# Substitutions in a minibinder against a *Haladaptatus* thioredoxin family protein

The starting design was a 92-residue minibinder that rested its second and third helices against a thioredoxin family protein from an unclassified *Haladaptatus*. All structures and changes in binding described here were predicted by computation, not measured.

Target sequence: MTVTLKDFYADWCGPCKTQDPILDELEEDWGDVSFEKVNVDEEQDIANEYQVRSLPTLIIENDDGVVERFVGVTQREDIEAALEKASA

Starting design: MVERLEELIRLLREVIRTGDEDLAQQFKKEFVAWGKELAEETENEELKDDLEALQYEVYQVLYVNKSYGSESEEAYELLRSMERFLEELKAQ

The predicted pose of the binder on its target:
Amino acid sequence: MTVTLKDFYADWCGPCKTQDPILDELEEDWGDVSFEKVNVDEEQDIANEYQVRSLPTLIIENDDGVVERFVGVTQREDIEAALEKASA
Amino acid sequence: MVERLEELIRLLREVIRTGDEDLAQQFKKEFVAWGKELAEETENEELKDDLEALQYEVYQVLYVNKSYGSESEEAYELLRSMERFLEELKAQ
């Protein structure tokens, strides 16, 4: 089971900077999860594919598809619960 | 910075008049570059906050909703937002 967390962001997005350290800490603890950053100004097609309407947006997915979507700054505990769900 | 924003406003008017997707992509690219440079140059936090609000509006109207062309109320609202920001920038 491959688990990916996609972090949709833009350089102009202030709340995205608040989200960054939370994801950095999670990545240290969740070494089997692929953490990908997607810049919506540069990857318009990917942002459209996932229907990302607001920033930051986190999408957690596995081999079966999207497991969870979070809009706005999301705390570690909620993200971890979704990562456990995706790994199951 | 002012003159570049005036050019961006003229370009957006053409995007609205024509609905041309290539012009919309040109506007997006130039707006992103201009906004990044302004944010790096200024230490005025209120201006930075207003810029971020404008950048978010551009994202919603042109990237998410793709509301171009002369029948788009959102595109006209964006144009007015850019014009208000121009007046704020001139006051600096």
């Amino acid at each position: 089971m491959t688990v990916t967390l996609k972090d949709f962001y833009a350089d102009w997005c202030g709340p995205c900077k608040t989200q960054d350290p939370i994801l950095d800490e999670l990545e240290e603890d969740w070494g089997d999860v692929s953490f990908e950053k997607v810049n919506v100004d540069e990857e318009q097609d990917i942002a459209n594919e996932y229907q990302v309407r607001s920033l930051p947006t986190l999408i957690i997915e596995n081999d079966d598809g999207v497991v969870e979507r979070f809009v706005g700054v999301t705390q570690r505990e909620d993200i971890e619960a979704a990562l456990e769900k995706a790994s199951a | 910075m002012v003159e570049r924003l005036e050019e961006l406003i003229r370009l957006l008017r053409e995007v609205i008049r024509t609905g041309d997707e290539d012009l919309a992509q040109q506007f997006k690219k130039e707006f992103v570059a201009w906004g990044k440079e302004l944010a790096e140059e200024t230490e005025n936090e209120e201006l930075k906050d207003d810029l971020e609000a404008l950048q978010y509006e551009v994202y919603q109207v042109l990237y998410v909703n793709k509301s171009y062309g002369s029948e788009s109320e959102e595109a006209y609202e964006l144009l007015r937002s850019m014009e208000r920001f121009l007046e704020e920038l001139k006051a600096q």

From binder helix 2, Gln25 and Lys28 hydrogen-bonded to target Gln44, while Val32 lay against target Asp41. On helix 3, Gln55, Tyr56 and Tyr59 gathered around Trp12 in a target loop. Tyr59 also touched target Val40 and hydrogen-bonded to the backbone of target Val52. Binder Glu52 bonded to the backbone of target Gly14, and binder Tyr63 leaned on target Gln44. Target Arg53 met binder Gln60, Val64 and Asn65.

Each trial modified the best design so far, called the incumbent, and was judged against it.

## Trial 1: Q25R+Y59K+Y63D+N65Q

The Q25R+Y59K+Y63D+N65Q variant was predicted to bind less tightly than the incumbent. The binder shifted to a different pose, in which Arg25 and Asp63 had no steady partner and Gln65 bonded to the backbone of target Gln51. Lys59 only grazed target Gln44, whereas tyrosine had covered target Trp12 and Val40. Losing that ring may have loosened the original pose, although no substitution was isolated. The starting design remained the incumbent.

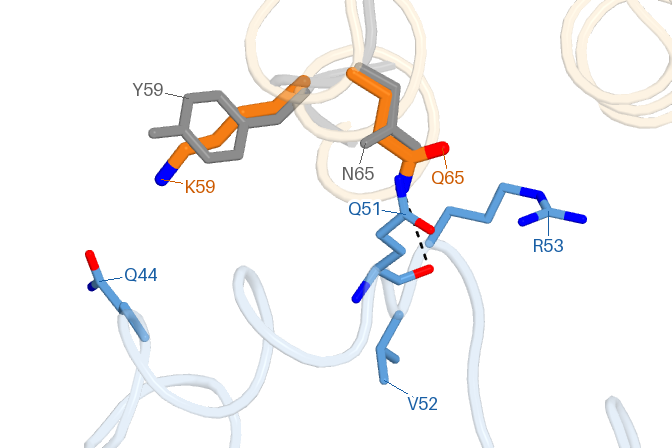
Y59K and N65Q near target Gln44, Gln51, Val52 and Arg53, with the old binder laid onto the new pose, old side chains gray, new ones orange and target residues blue. The close-ups each come from a single predicted structure, whose polar contacts are dashed; the text follows the consensus of the predictions, so the two can differ.

## Trial 2: Y59R+K66D

The computed effect of Y59R+K66D on binding was strongly unfavorable. The variant could not be placed reliably on the target and was dropped. Binder Lys66 had merely brushed target Asn48, so the loss of Tyr59 was the likelier cause. A flexible, charged arginine is probably a poor replacement for a ring lying against target Trp12 and Val40.

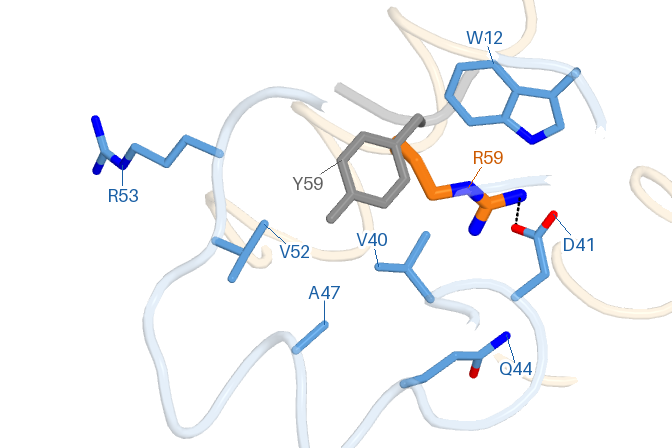
Y59R amid target residues including Trp12, Val40, Val52 and Arg53.

## Trial 3: Y63R+V64I

The Y63R+V64I form gripped the target about as tightly as the incumbent in the prediction. Arg63 still lay against target Gln44 and added hydrogen bonds to the target backbone at Val40 and Gln44. Ile64 rested on target Arg53 as valine had. Elsewhere, binder Lys28 and Tyr59 lost their hydrogen bonds to the target, so gains and losses may have cancelled. The incumbent was retained.

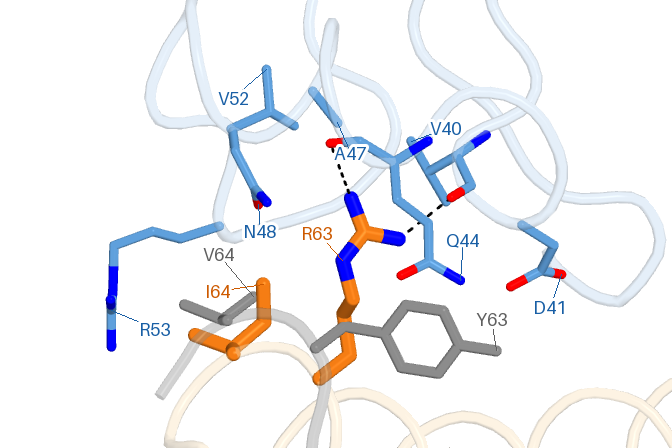
Y63R and V64I beside target residues including Val40, Gln44 and Arg53.

## Trial 4: Q25S+Q55W+Y59D+Y63H

Computationally, the binder carrying Q25S+Q55W+Y59D+Y63H bound far less favorably than the incumbent. No dependable pose emerged, and it was discarded. The substitutions replaced side chains facing both Trp12 and Gln44 of the target. Asp59, a short, charged residue at a site of nonpolar packing, was a plausible culprit, but its effect could not be separated from the others.

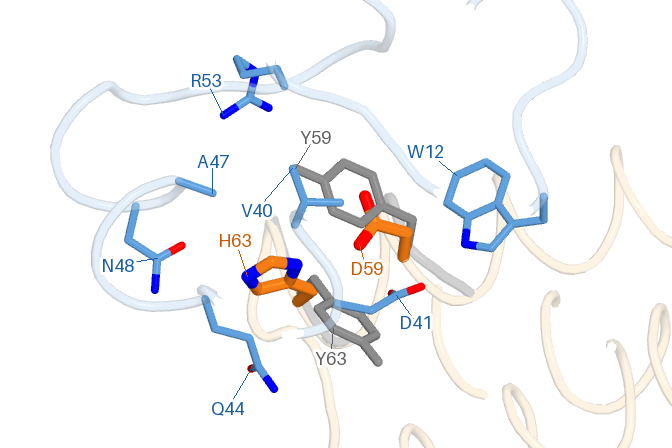
Y59D and Y63H near target Trp12, Val40 and Gln44, with the variant laid onto the earlier pose.

## Trial 5: Y59V+V64A+N65D+K66I

Y59V+V64A+N65D+K66I was predicted to disfavor complex formation strongly. The bound arrangement became uncertain, and the incumbent stood. Valine is nonpolar but probably too short to span target Trp12 and Val40, and it lacks the tyrosine hydroxyl. Binder Ala64 likewise had less surface to offer target Arg53. Either truncation could have contributed.

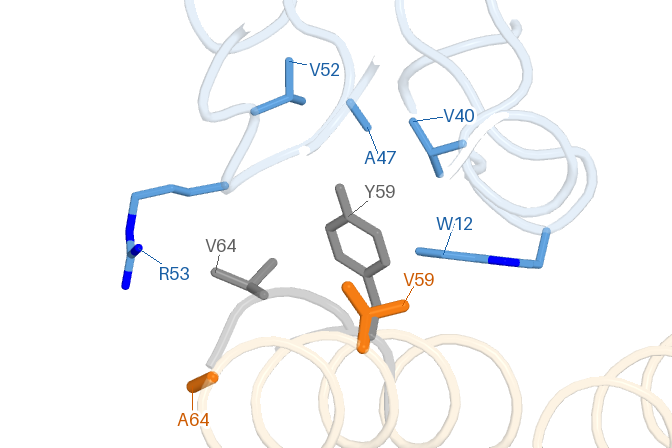
Y59V and V64A near target Trp12, Val40 and Arg53, with the variant laid onto the earlier pose.

## Trial 6: K28R+Y56W

Swapped into the incumbent, K28R+Y56W greatly boosted predicted binding. Where Tyr56 had packed only against target Trp12, the larger Trp56 also reached target Cys13 and Leu55. Arg28 kept the hydrogen bond to target Gln44 and added a salt bridge to target Asp41.

Their neighbors adjusted as well. Binder Val32 reached target Trp12, while Tyr59 gained contact with target Leu55 and moved its backbone hydrogen bond from target Val52 to Arg53. Binder Gln60 lost its own bond to that backbone. Broader nonpolar packing plausibly drove the gain, though the salt bridge may have shared in it. This variant became the incumbent.

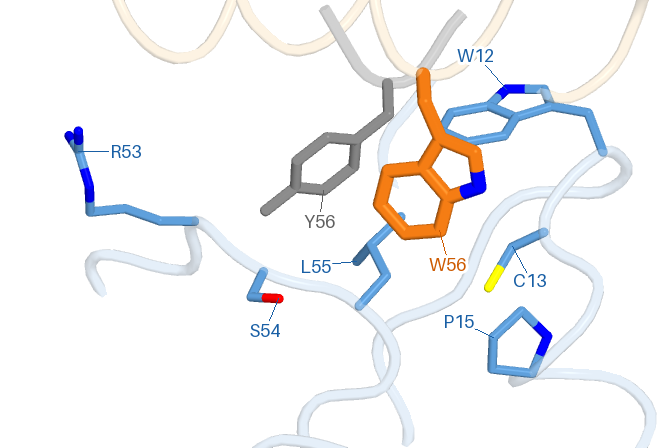
Y56W with target residues including Trp12, Cys13 and Leu55.

## Trial 7: A39D+Q55H

The A39D+Q55H variant was expected to bind more tightly than the incumbent. His55 lay against target Trp12 as glutamine had, and its flat ring may suit the indole better. Binder position 39 made no steady contact before or after, and Val32 lost its contact with target Trp12, so the contacts did not clearly explain the gain. Both substitutions were carried forward.

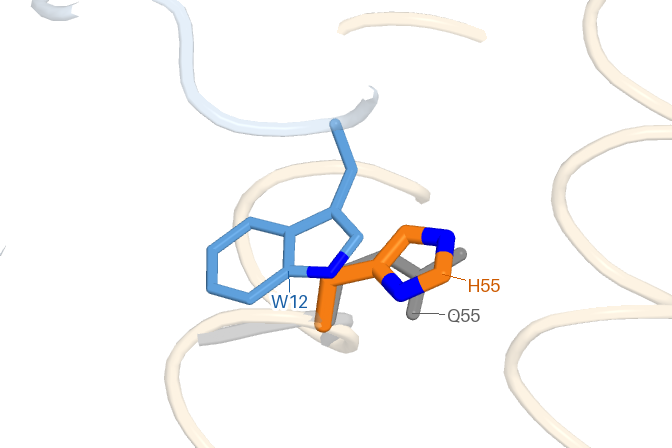
Q55H beside target Trp12.

## Trial 8: H55K+Y63F

For H55K+Y63F, the modelled effect on binding was highly unfavorable. No trustworthy pose was found, and the pair was rejected. Lysine replaced the ring beside target Trp12 with a charged chain. Phenylalanine removed the hydroxyl of binder Tyr63, which in this incumbent touched and hydrogen-bonded to target Asn48. Since position 63 had earlier tolerated arginine, suspicion fell more on Lys55.

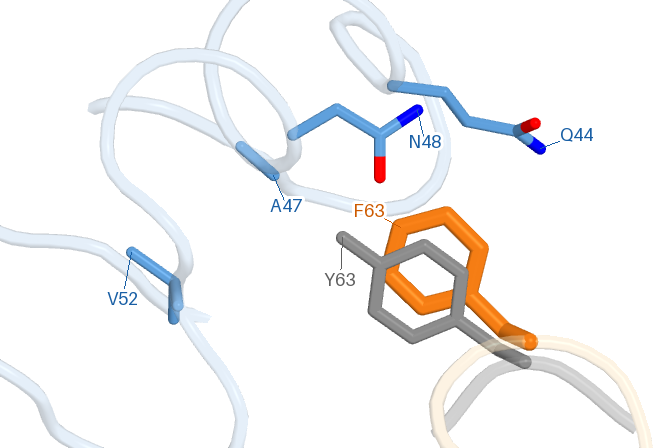
Y63F near target Gln44, Ala47, Asn48 and Val52.

## Trial 9: V32Q+W56V

The V32Q+W56V form had a much weaker predicted grip on the target. Gln32 preserved the packing against target Asp41, but Val56 retained only target Trp12, giving up Cys13 and Leu55. Binder Tyr59 also lost target Leu55, and Tyr63 its bond to target Asn48. New hydrogen bonds to the target backbone evidently did not compensate, which supported the inference that a large side chain at position 56 mattered. The incumbent was kept.

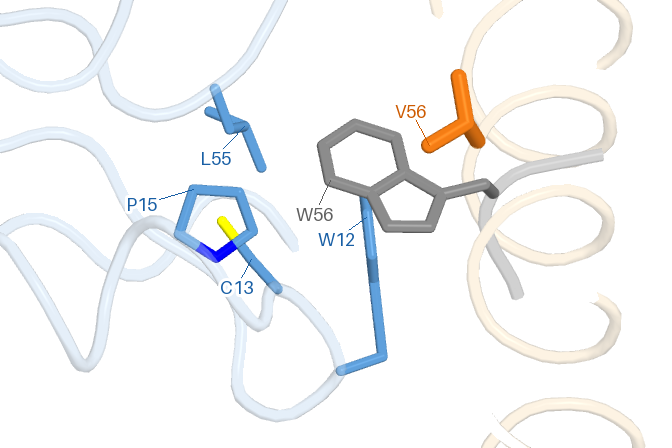
W56V with target Trp12, Cys13, Pro15 and Leu55.

## Trial 10: V32I+K36Y

By computation, the binder carrying V32I+K36Y bound much less favorably than the incumbent. Ile32 still rested on target Asp41. Whereas Lys36 had scarcely reached target Asp11, Tyr36 hydrogen-bonded to it and packed against both it and target Trp12. Binder Arg28 lost its bond to target Gln44, but the contacts hardly accounted for so large a decline. Neither substitution was kept.

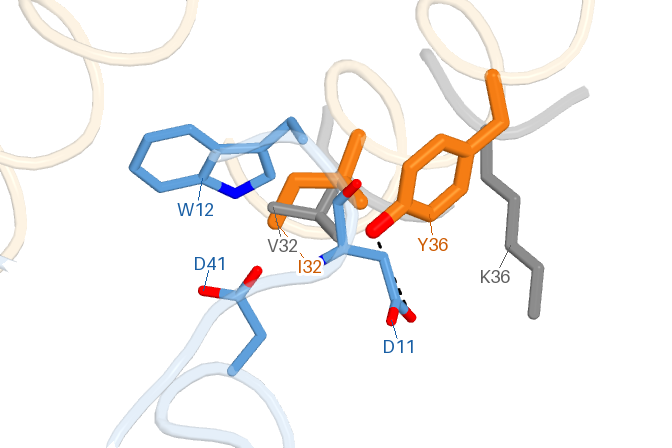
K36Y and V32I near target Asp11, Trp12 and Asp41.

## Trial 11: V32I+Y63S

V32I+Y63S was predicted to leave complex formation essentially unaffected. Ile32 again met target Asp41, while the small Ser63 only skimmed target Gln44 and Asn48. Binder Gln60 and Asn65 regained hydrogen bonds to target Arg53, perhaps offsetting the lost ring, and Tyr59 switched its backbone bond back to target Val52. The incumbent stayed. The tolerance of Ile32 here pointed to Tyr36 as the likelier liability in trial 10.

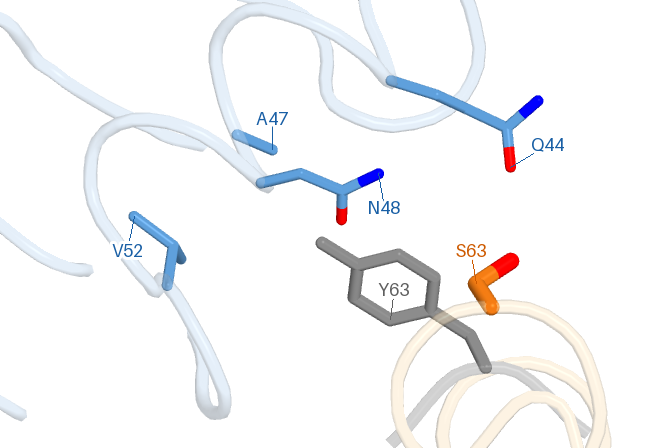
Y63S beside target Gln44, Ala47, Asn48 and Val52.

## Trial 12: L12F+E21D+R28K+N65D

Introduced into the incumbent, L12F+E21D+R28K+N65D improved computed binding. Binder Asn65 had lacked a steady partner in the incumbent, but Asp65 formed a salt bridge with target Arg53. Lys28 kept the bond to target Gln44 while giving up the salt bridge to target Asp41. Binder positions 12 and 21 had no steady target contact in either form.

Nearby, Tyr63 moved its hydrogen bond from target Asn48 to Asp41, binder Lys66 took up Asn48, and Tyr59 lost its backbone bond. The new charge pair was an attractive explanation, though it was not isolated. All four substitutions passed into the new incumbent.

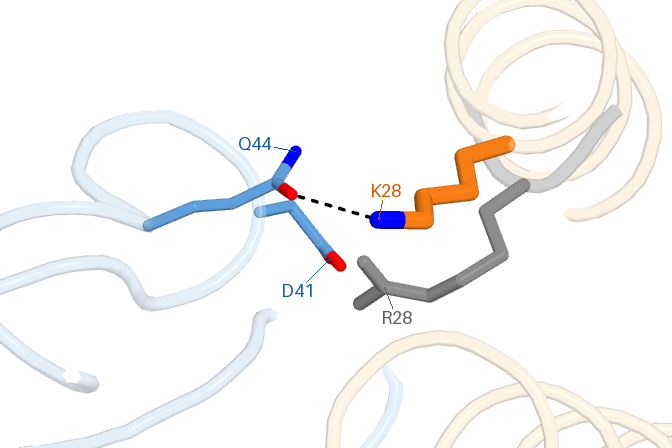
R28K with target Asp41 and Gln44.

## Trial 13: H55F+Y63K

The H55F+Y63K variant was predicted to bind far less tightly than the incumbent. Phe55 still lay against target Trp12. Lys63 kept contact with target Gln44 but lost the tyrosine's packing and hydrogen bond at target Asp41, and binder Lys66 released target Asn48. A new salt bridge from binder Lys36 to target Asp11 did not rescue the variant, which was dropped. The lost contacts may have been responsible, or position 55 may need polarity as well as a ring.

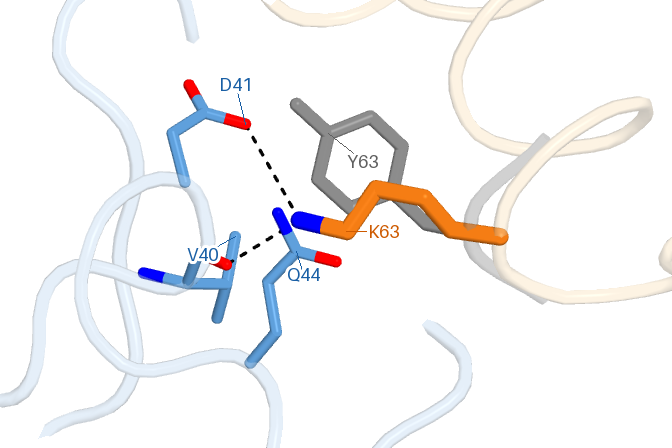
Y63K near target Val40, Asp41 and Gln44.

## Trial 14: Y63M+K66I

The predicted effect of Y63M+K66I on binding was unfavorable. Met63 lay against target Gln44 but no longer engaged target Asp41, and Ile66 made no steady contact where lysine had bonded to target Asn48. Nonpolar side chains probably served this polar stretch of the target poorly. The incumbent was unchanged.

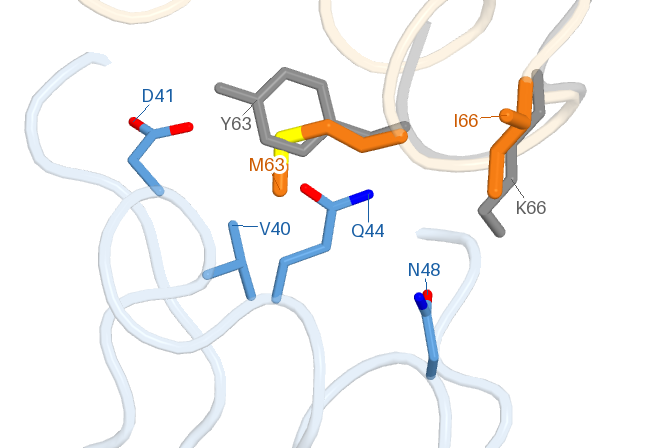
Y63M and K66I with target Val40, Asp41, Gln44 and Asn48.

## Trial 15: E52Q+Y59H

As modelled, the E52Q+Y59H form gripped the target much less tightly. It had no reliable pose and was set aside. Glutamine could in principle still hydrogen-bond to the backbone of target Gly14, although without the charge of binder Glu52. Histidine, smaller and more polar than tyrosine, may have failed to cover target Trp12, Val40 and Leu55, in keeping with the earlier replacements of Tyr59.

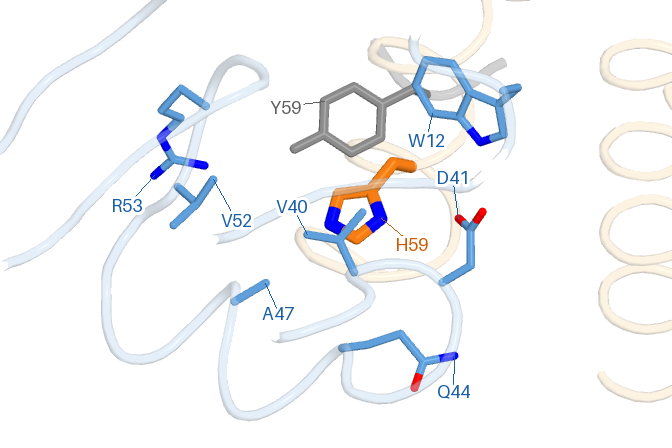
Y59H among target residues including Trp12, Val40 and Val52.

## Trial 16: Y59R+V64P

Computationally, the binder carrying Y59R+V64P compared very unfavorably with the incumbent. No convincing complex was obtained, and the variant was rejected. Arginine again removed the ring that lay against the target's nonpolar residues. Proline replaced the valine touching target Arg53 and, lacking a backbone amide hydrogen, may also have distorted the end of helix 3.

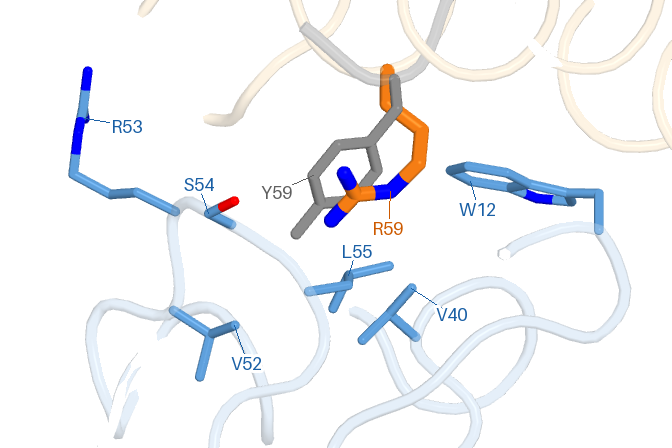
Y59R near target Trp12, Val40 and Leu55, with the variant laid onto the earlier pose.

## Trial 17: Q25E+K28R+H55Q+Y63H

Placed in the incumbent, Q25E+K28R+H55Q+Y63H impaired predicted binding. Glu25 and His63 hydrogen-bonded to target Gln44, and Arg28 added a salt bridge and a backbone bond at target Asp41. However, position 63 lost its hold on Asp41, binder Lys66 lost target Asn48, and Gln55 met target Trp12 without a ring. These losses may have outweighed the added polar bonds. The incumbent was retained.

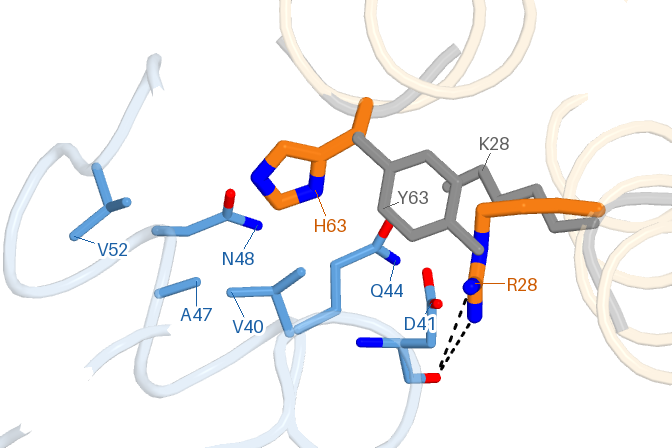
Y63H and K28R near target residues including Asp41, Gln44 and Asn48.

## The resulting design

The best design was the incumbent from trial 12, predicted to bind far better than the start and with a confidently modelled interface. It carried L12F+E21D+A39D+Q55H+Y56W+N65D, position 28 having returned to lysine.

Final sequence: MVERLEELIRLFREVIRTGDDDLAQQFKKEFVAWGKELDEETENEELKDDLEALHWEVYQVLYVDKSYGSESEEAYELLRSMERFLEELKAQ

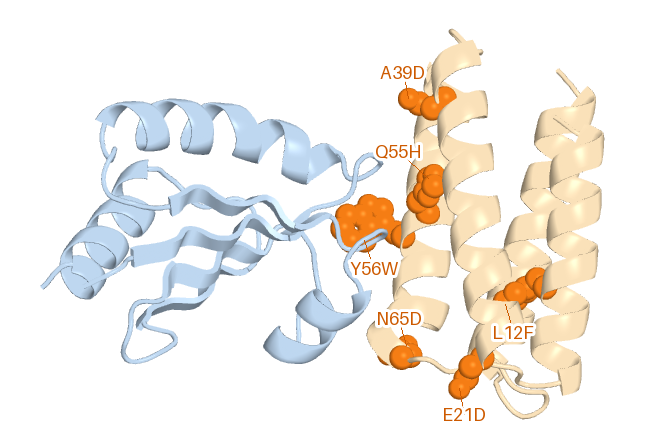
The whole final complex, with the target pale blue, the binder pale orange and side chains that differ from the start as orange spheres.

## What this target wants from a binder

Because substitutions always came in groups, the preferences of single positions are inferences. Above all, the predictions favored an aromatic cluster on binder helix 3 around target Trp12. This meant histidine at position 55, a tryptophan at 56 large enough to reach target Cys13 and Leu55, and a tyrosine at 59 extending to target Val40 and Leu55.

Around that cluster, they favored matched polar partners: binder Asp65 for target Arg53, Lys66 for target Asn48, Lys28 for target Gln44 and Glu52 for the backbone of target Gly14. Valine or isoleucine served at binder positions 32 and 64. Position 63 tolerated arginine or serine in earlier designs, but once its tyrosine engaged target Asp41, every variant replacing it fared worse.

The predictions argued against replacing Tyr59, shrinking Trp56, or placing lysine or phenylalanine at binder position 55 or tyrosine at 36. Extra hydrogen bonds and salt bridges were no assurance of better predicted binding, particularly when the aromatic cluster was altered along with them.